Biochemist: What surface does this nanobody cover on the TfoX N-terminal domain-containing protein from Actinomycetes?

The target is: MAYDEVLADRAWERLEADGVTAKKMFGAIIFLFQGNTLACIYEEGLMVRVGPEGMDEALAKTGARPYVFRGKEQKSWVVIDEETLDDDVLDFWLRFAMEITAGLPPK

The starting binder is: QLQLVESGGGLVQAGGSMRLSCAASGSIVDDFMGWHRQAPGKQRELVAAIGRRSTYYDDSVKGRFTISRDNTKNTVYLQMNSLKVEDTAVYYCARLVNLGSGKVYWGQGTQVTVSS

Predicted complex (target, then binder):
């Protein structure tokens, strides 16, 4: 796979009881809550939804950088370096993303 | 940027080689690009994929097929060597554009037929 399957399993173990679903794509695994993407794991690391108002707080954290798509920084998404993702850090980011995503209307 | 055009398919004898091309209408530098195939009566399956730093191959094609990209021409290639009759399928280029949405764009497909 083009992404870290061990990291994907660690994330899934933390999310599956909360009504999250996973969608495998050929370059990523995508986690959704009520049809809204909360996180992805791909070749660059863990991408999480932080929302536009959460960006400043998120980017102040070690290992976080904006998700860049086609040369443009995306206002709702950060990517977290795999090297920073011990269990406590992973728990933090997935909880952050879940709280933001749970505030969105279901799709 | 939503167009993908495959070319290079055709008829080839078993043991032969063929190269497929996929031209995209926009920049592919940040995209995951892939080749899928669909044989008659079977589901479409991922054959190979390429990202910025990674590649993937299905076990059935490892060592025989090579995916590559030329970002200056927005083109992805599939070099297929040591072709087998079971490689016969329609081959589709695919582009994973936005990780947030998970949207995949598909080309029209190109027929590859391997005769014994």
């Amino acid at each position: 796979m083009a992404y870290d399957e061990v990291l994907a399993d660690r994330a899934w173990e933390r999310l599956e009881a909360d009504g999250v679903t996973a969608k495998k794509m050929f370059g990523a695994i995508i986690f959704l809550f009520q049809g809204n993407t909360l996180a992805c794991i791909y070749e660059e690391g863990l991408m999480v939804r932080v929302g536009p108002e959460g960006m400043d707080e998120a980017l102040a954290k070690t290992g976080a950088r904006p998700y860049v798509f086609r040369g443009k920084e995306q206002k709702s998404w950060v990517v977290i370096d795999e090297e920073t993702l011990d269990d406590d850090v992973l728990d933090f980011w997935l909880r952050f993303a879940m709280e933001i995503t749970a505030g969105l209307p279901p799709k | 940027q939503l167009q993908l055009v495959e070319s290079g398919g055709g008829l080839v004898q078993a043991g032969g080689s063929m190269r497929l091309s996929c031209a995209a209408s926009g920049s592919i530098v940040d995209d995951f690009m892939g080749w899928h195939r669909q044989a008659p009566g079977k589901q479409r399956e991922l054959v190979a994929a390429i990202g910025r730093r990674s590649t993937y191959y299905d076990d059935s094609v490892k060592g025989r097929f090579t995916i590559s990209r030329d970002n200056t021409k927005n083109t992805v290639y599939l070099q297929m060597n040591s072709l087998k009759v079971e490689d016969t399928a329609v081959y589709y280029c695919a582009r994973l554009v936005n990780l947030g949405s998970g949207k995949v764009y598909w080309g029209q497909g190109t027929q590859v037929t391997v005769s014994s």

Structural biologist: It covers largely hydrophobic strands and nearby loops bearing the target's Phe26, Glu43, Glu44 and Arg70. Numbering is sequential along each chain, with no antibody scheme. The structures and binding effects are computed, so treat them as plausible estimates rather than measurements.

Biochemist: What does Asn98Ser do in the binder's CDR3?

Structural biologist: Asn98 rests against target Phe69. With serine, predicted binding is weaker. No reliable pose emerges, so lost support for that ring is only a guess.

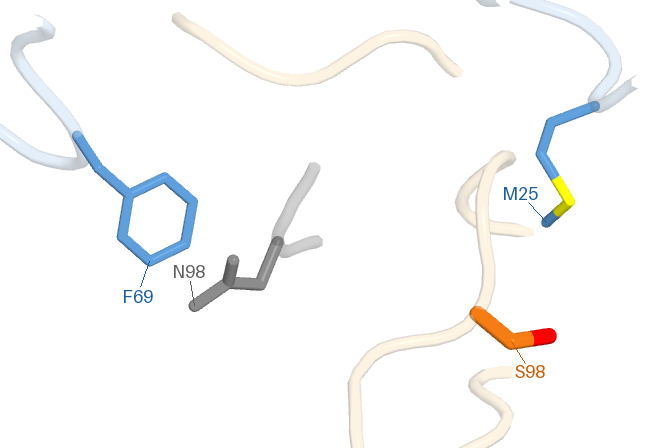
Asn98Ser overlaid on the earlier pose near target Met25 and Phe69, with the old side chain gray, the new orange and target residues blue. Only one of the repeated predictions is pictured each time, with dashes for its possible hydrogen bonds; the description keeps to bonds found in a majority of the models.

Biochemist: And Gly34Pro + Gly102Lys?

Structural biologist: Gly34 in CDR1 grazes target Phe26, and Gly102 in CDR3 grazes target Met25 and Ile30. This design underperforms in silico. Its placement is uncertain; proline might strain the backbone, or lysine might suit the oily patch poorly.

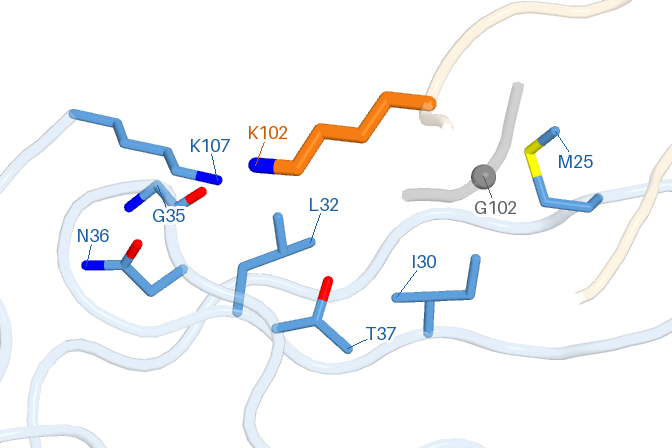
Gly102Lys overlaid on the earlier pose near target Met25, Ile30 and Leu32.

Biochemist: What about Gly51His + Arg95Lys?

Structural biologist: Gly51 in CDR2 just reaches target Glu43, while Arg95 in CDR3 sits near the similarly positive target Arg70. Predicted binding is essentially unchanged. Histidine packs and hydrogen-bonds with target Tyr42, but some binder contacts with Glu43 disappear, perhaps cancelling the gain, and lysine retains the like charge. The starting sequence remains the working design.

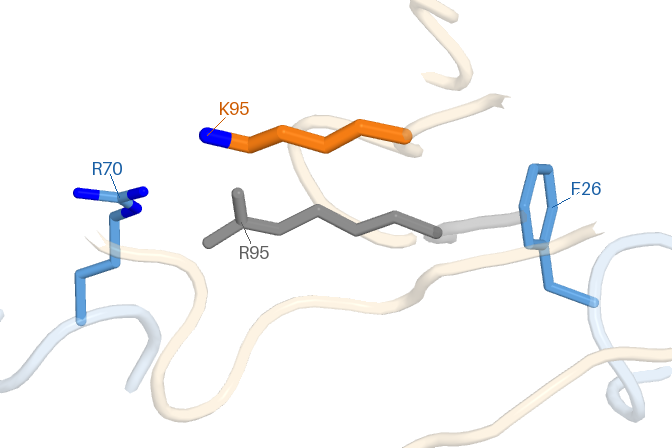
Arg95Lys beside target Phe26 and Arg70.

Biochemist: How does Leu96Tyr fare?

Structural biologist: Leu96 in CDR3 nestles against target Met25 and Phe26. The swap is expected to reduce affinity. There is no dependable pose to inspect, though tyrosine may be too bulky here.

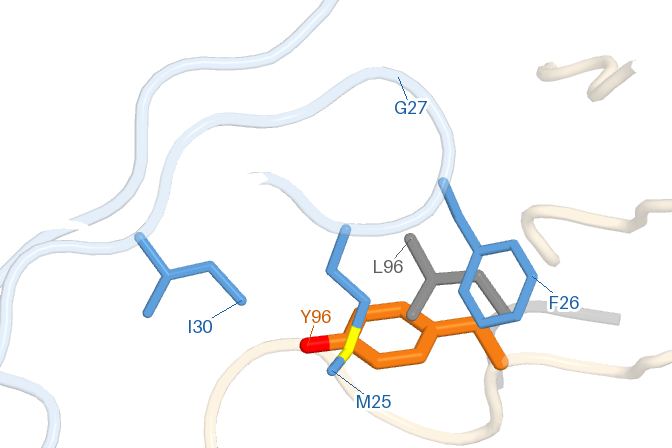
Leu96Tyr near target Met25, Phe26, Gly27 and Ile30.

Biochemist: And Ser101Asp + Gly102Met?

Structural biologist: In CDR3, Ser101 has no steady partner, and Gly102 only brushes target Met25 and Ile30. Predicted binding is far stronger, making this the working design. Met102 lies across target Met25, Ile30 and Leu32, while Asp101 finds no lasting contact. Burying that hydrophobic patch is a plausible reason, although neither swap is tested alone.

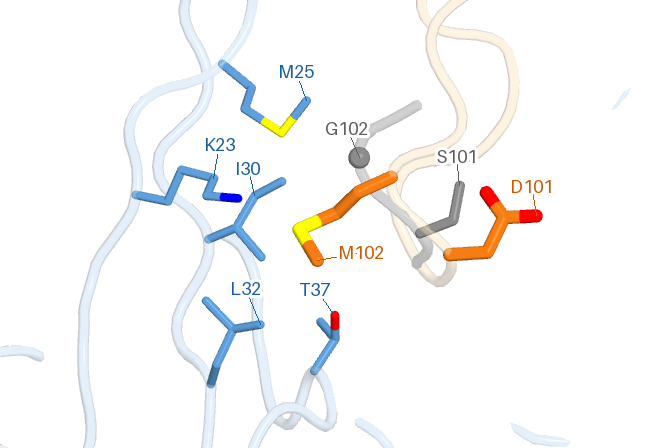
Ser101Asp + Gly102Met near target Met25, Ile30 and Leu32.

Biochemist: What happens with Ala49Gly + Thr55Ile?

Structural biologist: Both are in CDR2, where Ala49 now contacts target Phe26 and Thr55 skims target Met1 and Ala2. The pair underperforms badly in silico. Gly49 loses the ring, Ile55 hardly reaches Ala2, and binder Leu96 leaves target Met25. Removing alanine's methyl group may loosen the packing.

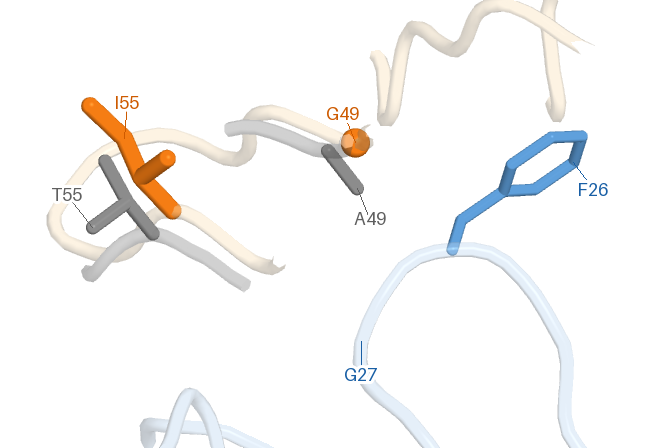
Ala49Gly + Thr55Ile with target Phe26 and Gly27.

Biochemist: What about Phe32Tyr?

Structural biologist: Phe32 in CDR1 touches target Phe26, Tyr42 and Glu43. Predicted binding weakens. Tyrosine keeps those contacts and hydrogen-bonds to the Glu43 backbone, but binder Asp30 loses its bond to target Arg70, and binder Leu96 leaves target Met25. Accommodating the hydroxyl may cost more than it returns.

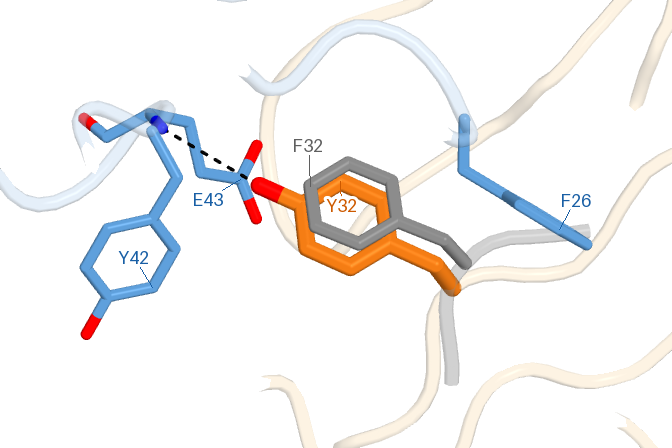
Phe32Tyr among target Phe26, Tyr42 and Glu43.

Biochemist: And Gly100Pro?

Structural biologist: The backbone of Gly100 in CDR3 hydrogen-bonds to target Thr37. Proline is expected to enhance affinity greatly, and it joins the working design. The bond survives, and the ring meets target Met47, Tyr67 and Trp77. Binder Leu99 trades target Met47 and a bond to Tyr67 for Ala28 and Ile30, while binder Asn98 now bonds to Tyr67. Proline probably fills a hydrophobic hollow and stiffens the loop.

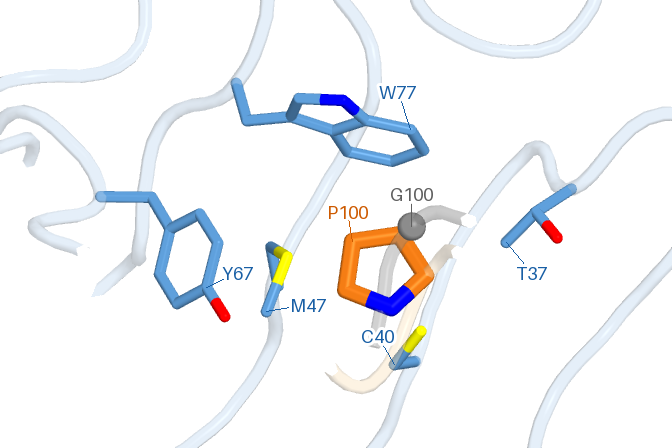
Gly100Pro with target Thr37, Met47, Tyr67 and Trp77.

Biochemist: What does Met102Phe do?

Structural biologist: Met102 spans target Met25, Ile30 and Leu32. With phenylalanine, predicted binding is much weaker. The ring keeps Ile30 and Leu32 but misses Met25, suggesting that a flexible chain follows this patch better than a rigid ring.

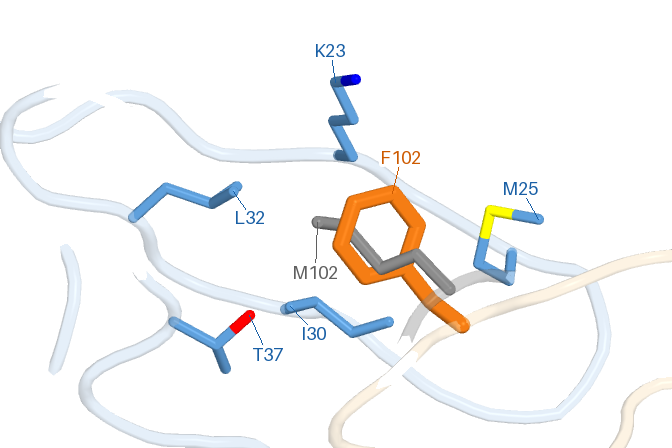
Met102Phe near target Met25, Ile30 and Leu32.

Biochemist: How about Met33Trp + Leu96Met?

Structural biologist: Met33 in CDR1 scarcely reaches target Phe26, while Leu96 presses on target Met25 and Phe26. In silico, this design underperforms by a wide margin. The contacts stay the same and do not explain why.

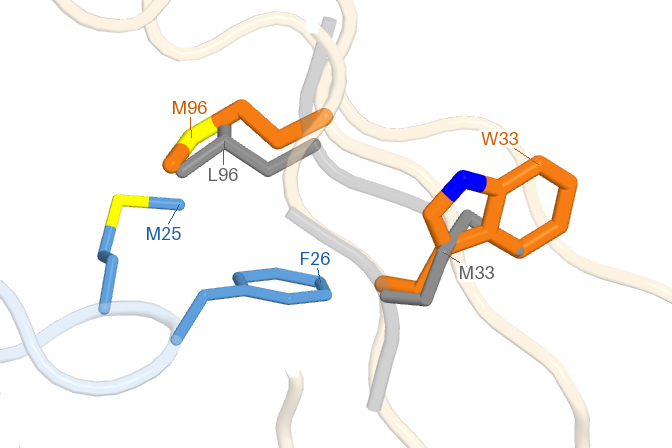
Met33Trp + Leu96Met with target Met25 and Phe26.

Biochemist: And Ala49Asp + Arg53Trp?

Structural biologist: Ala49 touches target Phe26; Arg53 in CDR2 hydrogen-bonds with target Glu43 and forms a salt bridge with Glu44. Together the swaps are expected to reduce affinity sharply. Tryptophan merely leans on Glu43, losing those polar links. Asp49 bonds to the target backbone at Phe26 and Gly27, but binder Leu46 loses Phe26. The missing bridge or a partly buried charge could be responsible.

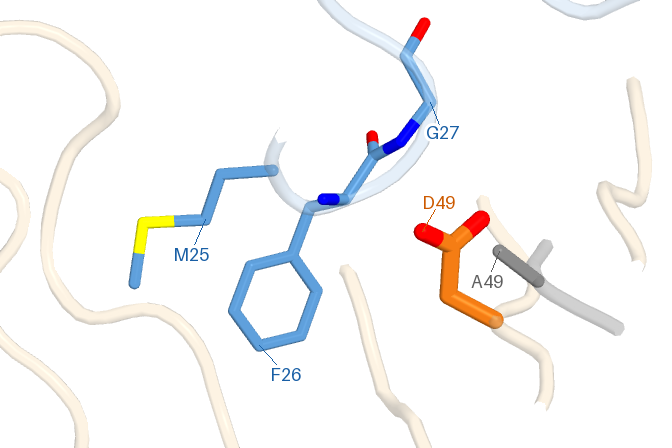
Ala49Asp beside target Met25, Phe26 and Gly27.

Biochemist: What comes of Ser54Asp + Asn98Tyr?

Structural biologist: Ser54 in CDR2 touches target Ala2 and hydrogen-bonds to Glu43; Asn98 bonds to target Tyr67 and rests on Phe69. Predicted binding is far weaker. Asp54 keeps its backbone bond but puts negative charge beside Glu43, and Tyr98 only grazes the two target rings. Either change could hurt.

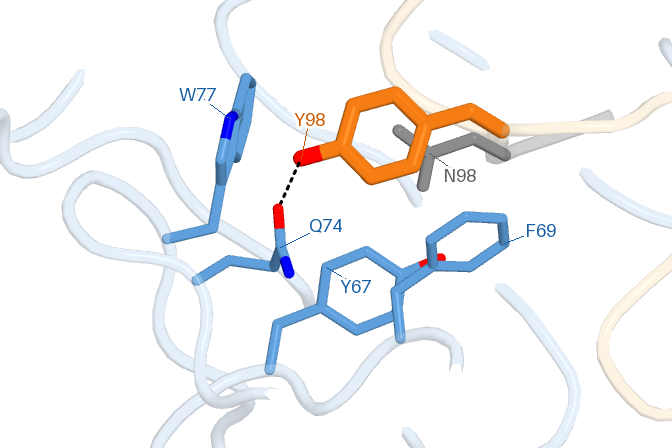
Asn98Tyr near target Tyr67, Phe69, Gln74 and Trp77.

Biochemist: And Arg52Tyr + Arg95Gly?

Structural biologist: Arg52 in CDR2 bonds through its backbone to target Glu43, and Arg95 lies near target Arg70. This pair heavily underperforms the working design in silico. Yet Tyr52 keeps the bond and adds packing against target Tyr42 and Glu43, while Gly95 removes the like charge. The contacts offer no explanation; glycine might make CDR3 too mobile.

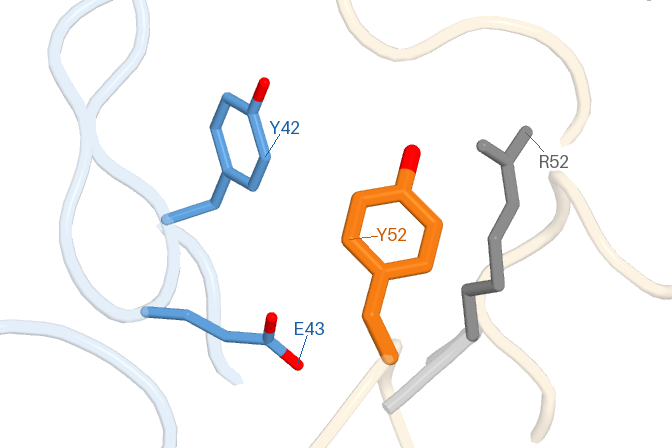
Arg52Tyr beside target Tyr42 and Glu43.

Biochemist: What about Ala49Phe + Thr55Met?

Structural biologist: Ala49 meets target Phe26, and Thr55 lightly touches the target's first two residues. The expected effect is reduced affinity. Phe49 reaches target Ala2, Phe26 and Gly27, but binder Leu46 and Tyr56 lose Phe26 and Gly27 respectively, and Met55 has no steady partner. The larger ring may displace its neighbors.

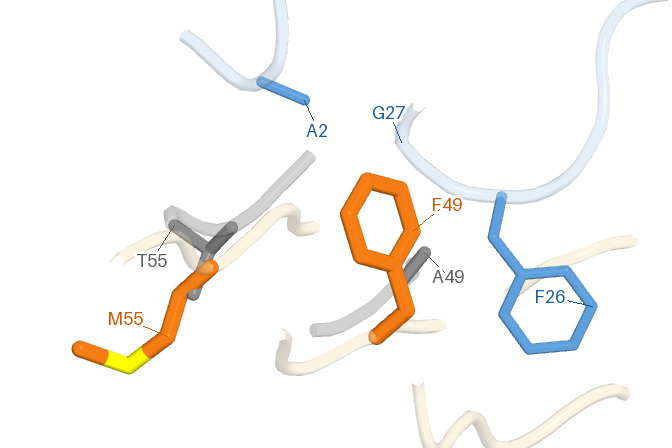
Ala49Phe + Thr55Met with target Ala2, Phe26 and Gly27.

Biochemist: How does Ala49Val + Val104Phe do?

Structural biologist: Ala49 and CDR3's Val104 both contact target Phe26. Predicted binding comes out much weaker. Both replacements keep that contact, and Phe104 adds target Met25, so crowding is possible, though the contacts do not show it.

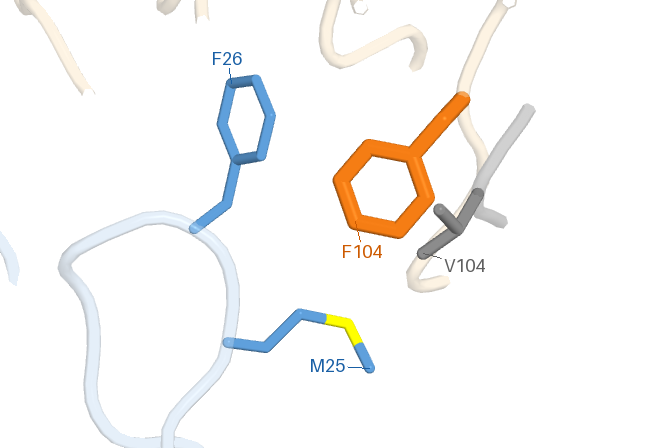
Val104Phe beside target Met25 and Phe26.

Biochemist: And Leu96Tyr on the current working design?

Structural biologist: Leu96 still sits against target Met25 and Phe26. Here tyrosine is expected to reduce affinity substantially. It keeps both partners, but binder Leu99 loses target Ile30 and Cys40, suggesting that the added bulk shifts CDR3.

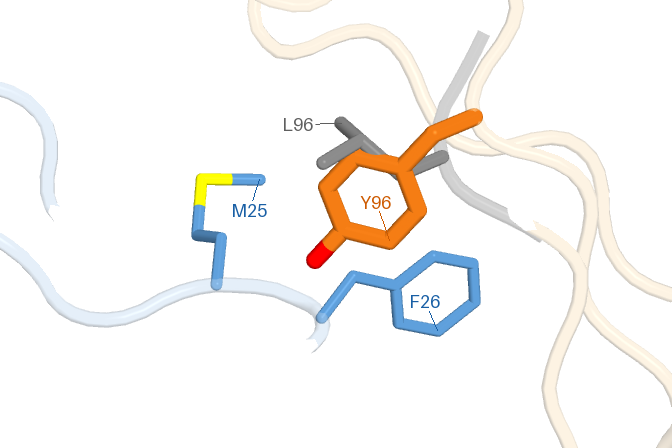
Leu96Tyr beside target Met25 and Phe26.

Biochemist: Which design comes out best overall?

Structural biologist: The one carrying Gly100Pro + Ser101Asp + Gly102Met. Its predicted binding is far stronger than the starting binder's, and its interface is confidently modelled.

Its sequence is: QLQLVESGGGLVQAGGSMRLSCAASGSIVDDFMGWHRQAPGKQRELVAAIGRRSTYYDDSVKGRFTISRDNTKNTVYLQMNSLKVEDTAVYYCARLVNLPDMKVYWGQGTQVTVSS

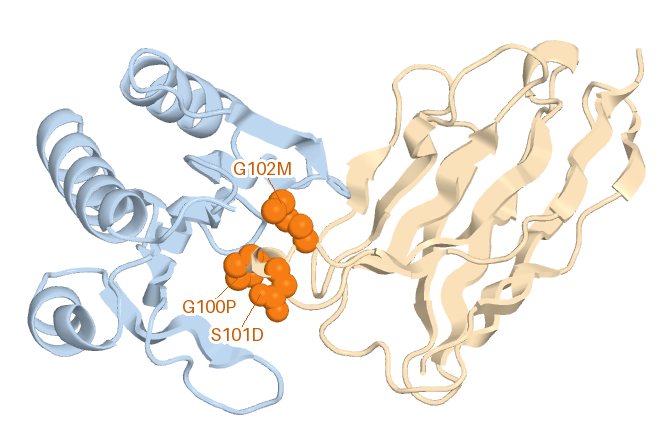
The final complex, with the target pale blue, the binder pale orange and side chains that differ from the start as orange spheres.

Biochemist: So what does this target want from a binder?

Structural biologist: The predictions favor a CDR3 that fits the hydrophobic strands closely: proline at 100 against target Met47, Tyr67 and Trp77, and flexible methionine at 102 across target Met25, Ile30 and Leu32, supported by binder Asn98 and Leu99. Around target Phe26, they favor keeping binder Phe32, Leu46, Leu96, Val104 and the small Ala49. Facing target Glu43 and Glu44, they favor the binder's positive Arg53 and hydrogen-bonding Ser54.

They disfavor tyrosine at binder positions 32 and 96, serine at 98 and phenylalanine at 102. Paired swaps also caution, less conclusively, against extra bulk around target Phe26 and negative charge beside target Glu43. A new contact is no guarantee of improvement, especially when it disturbs existing ones.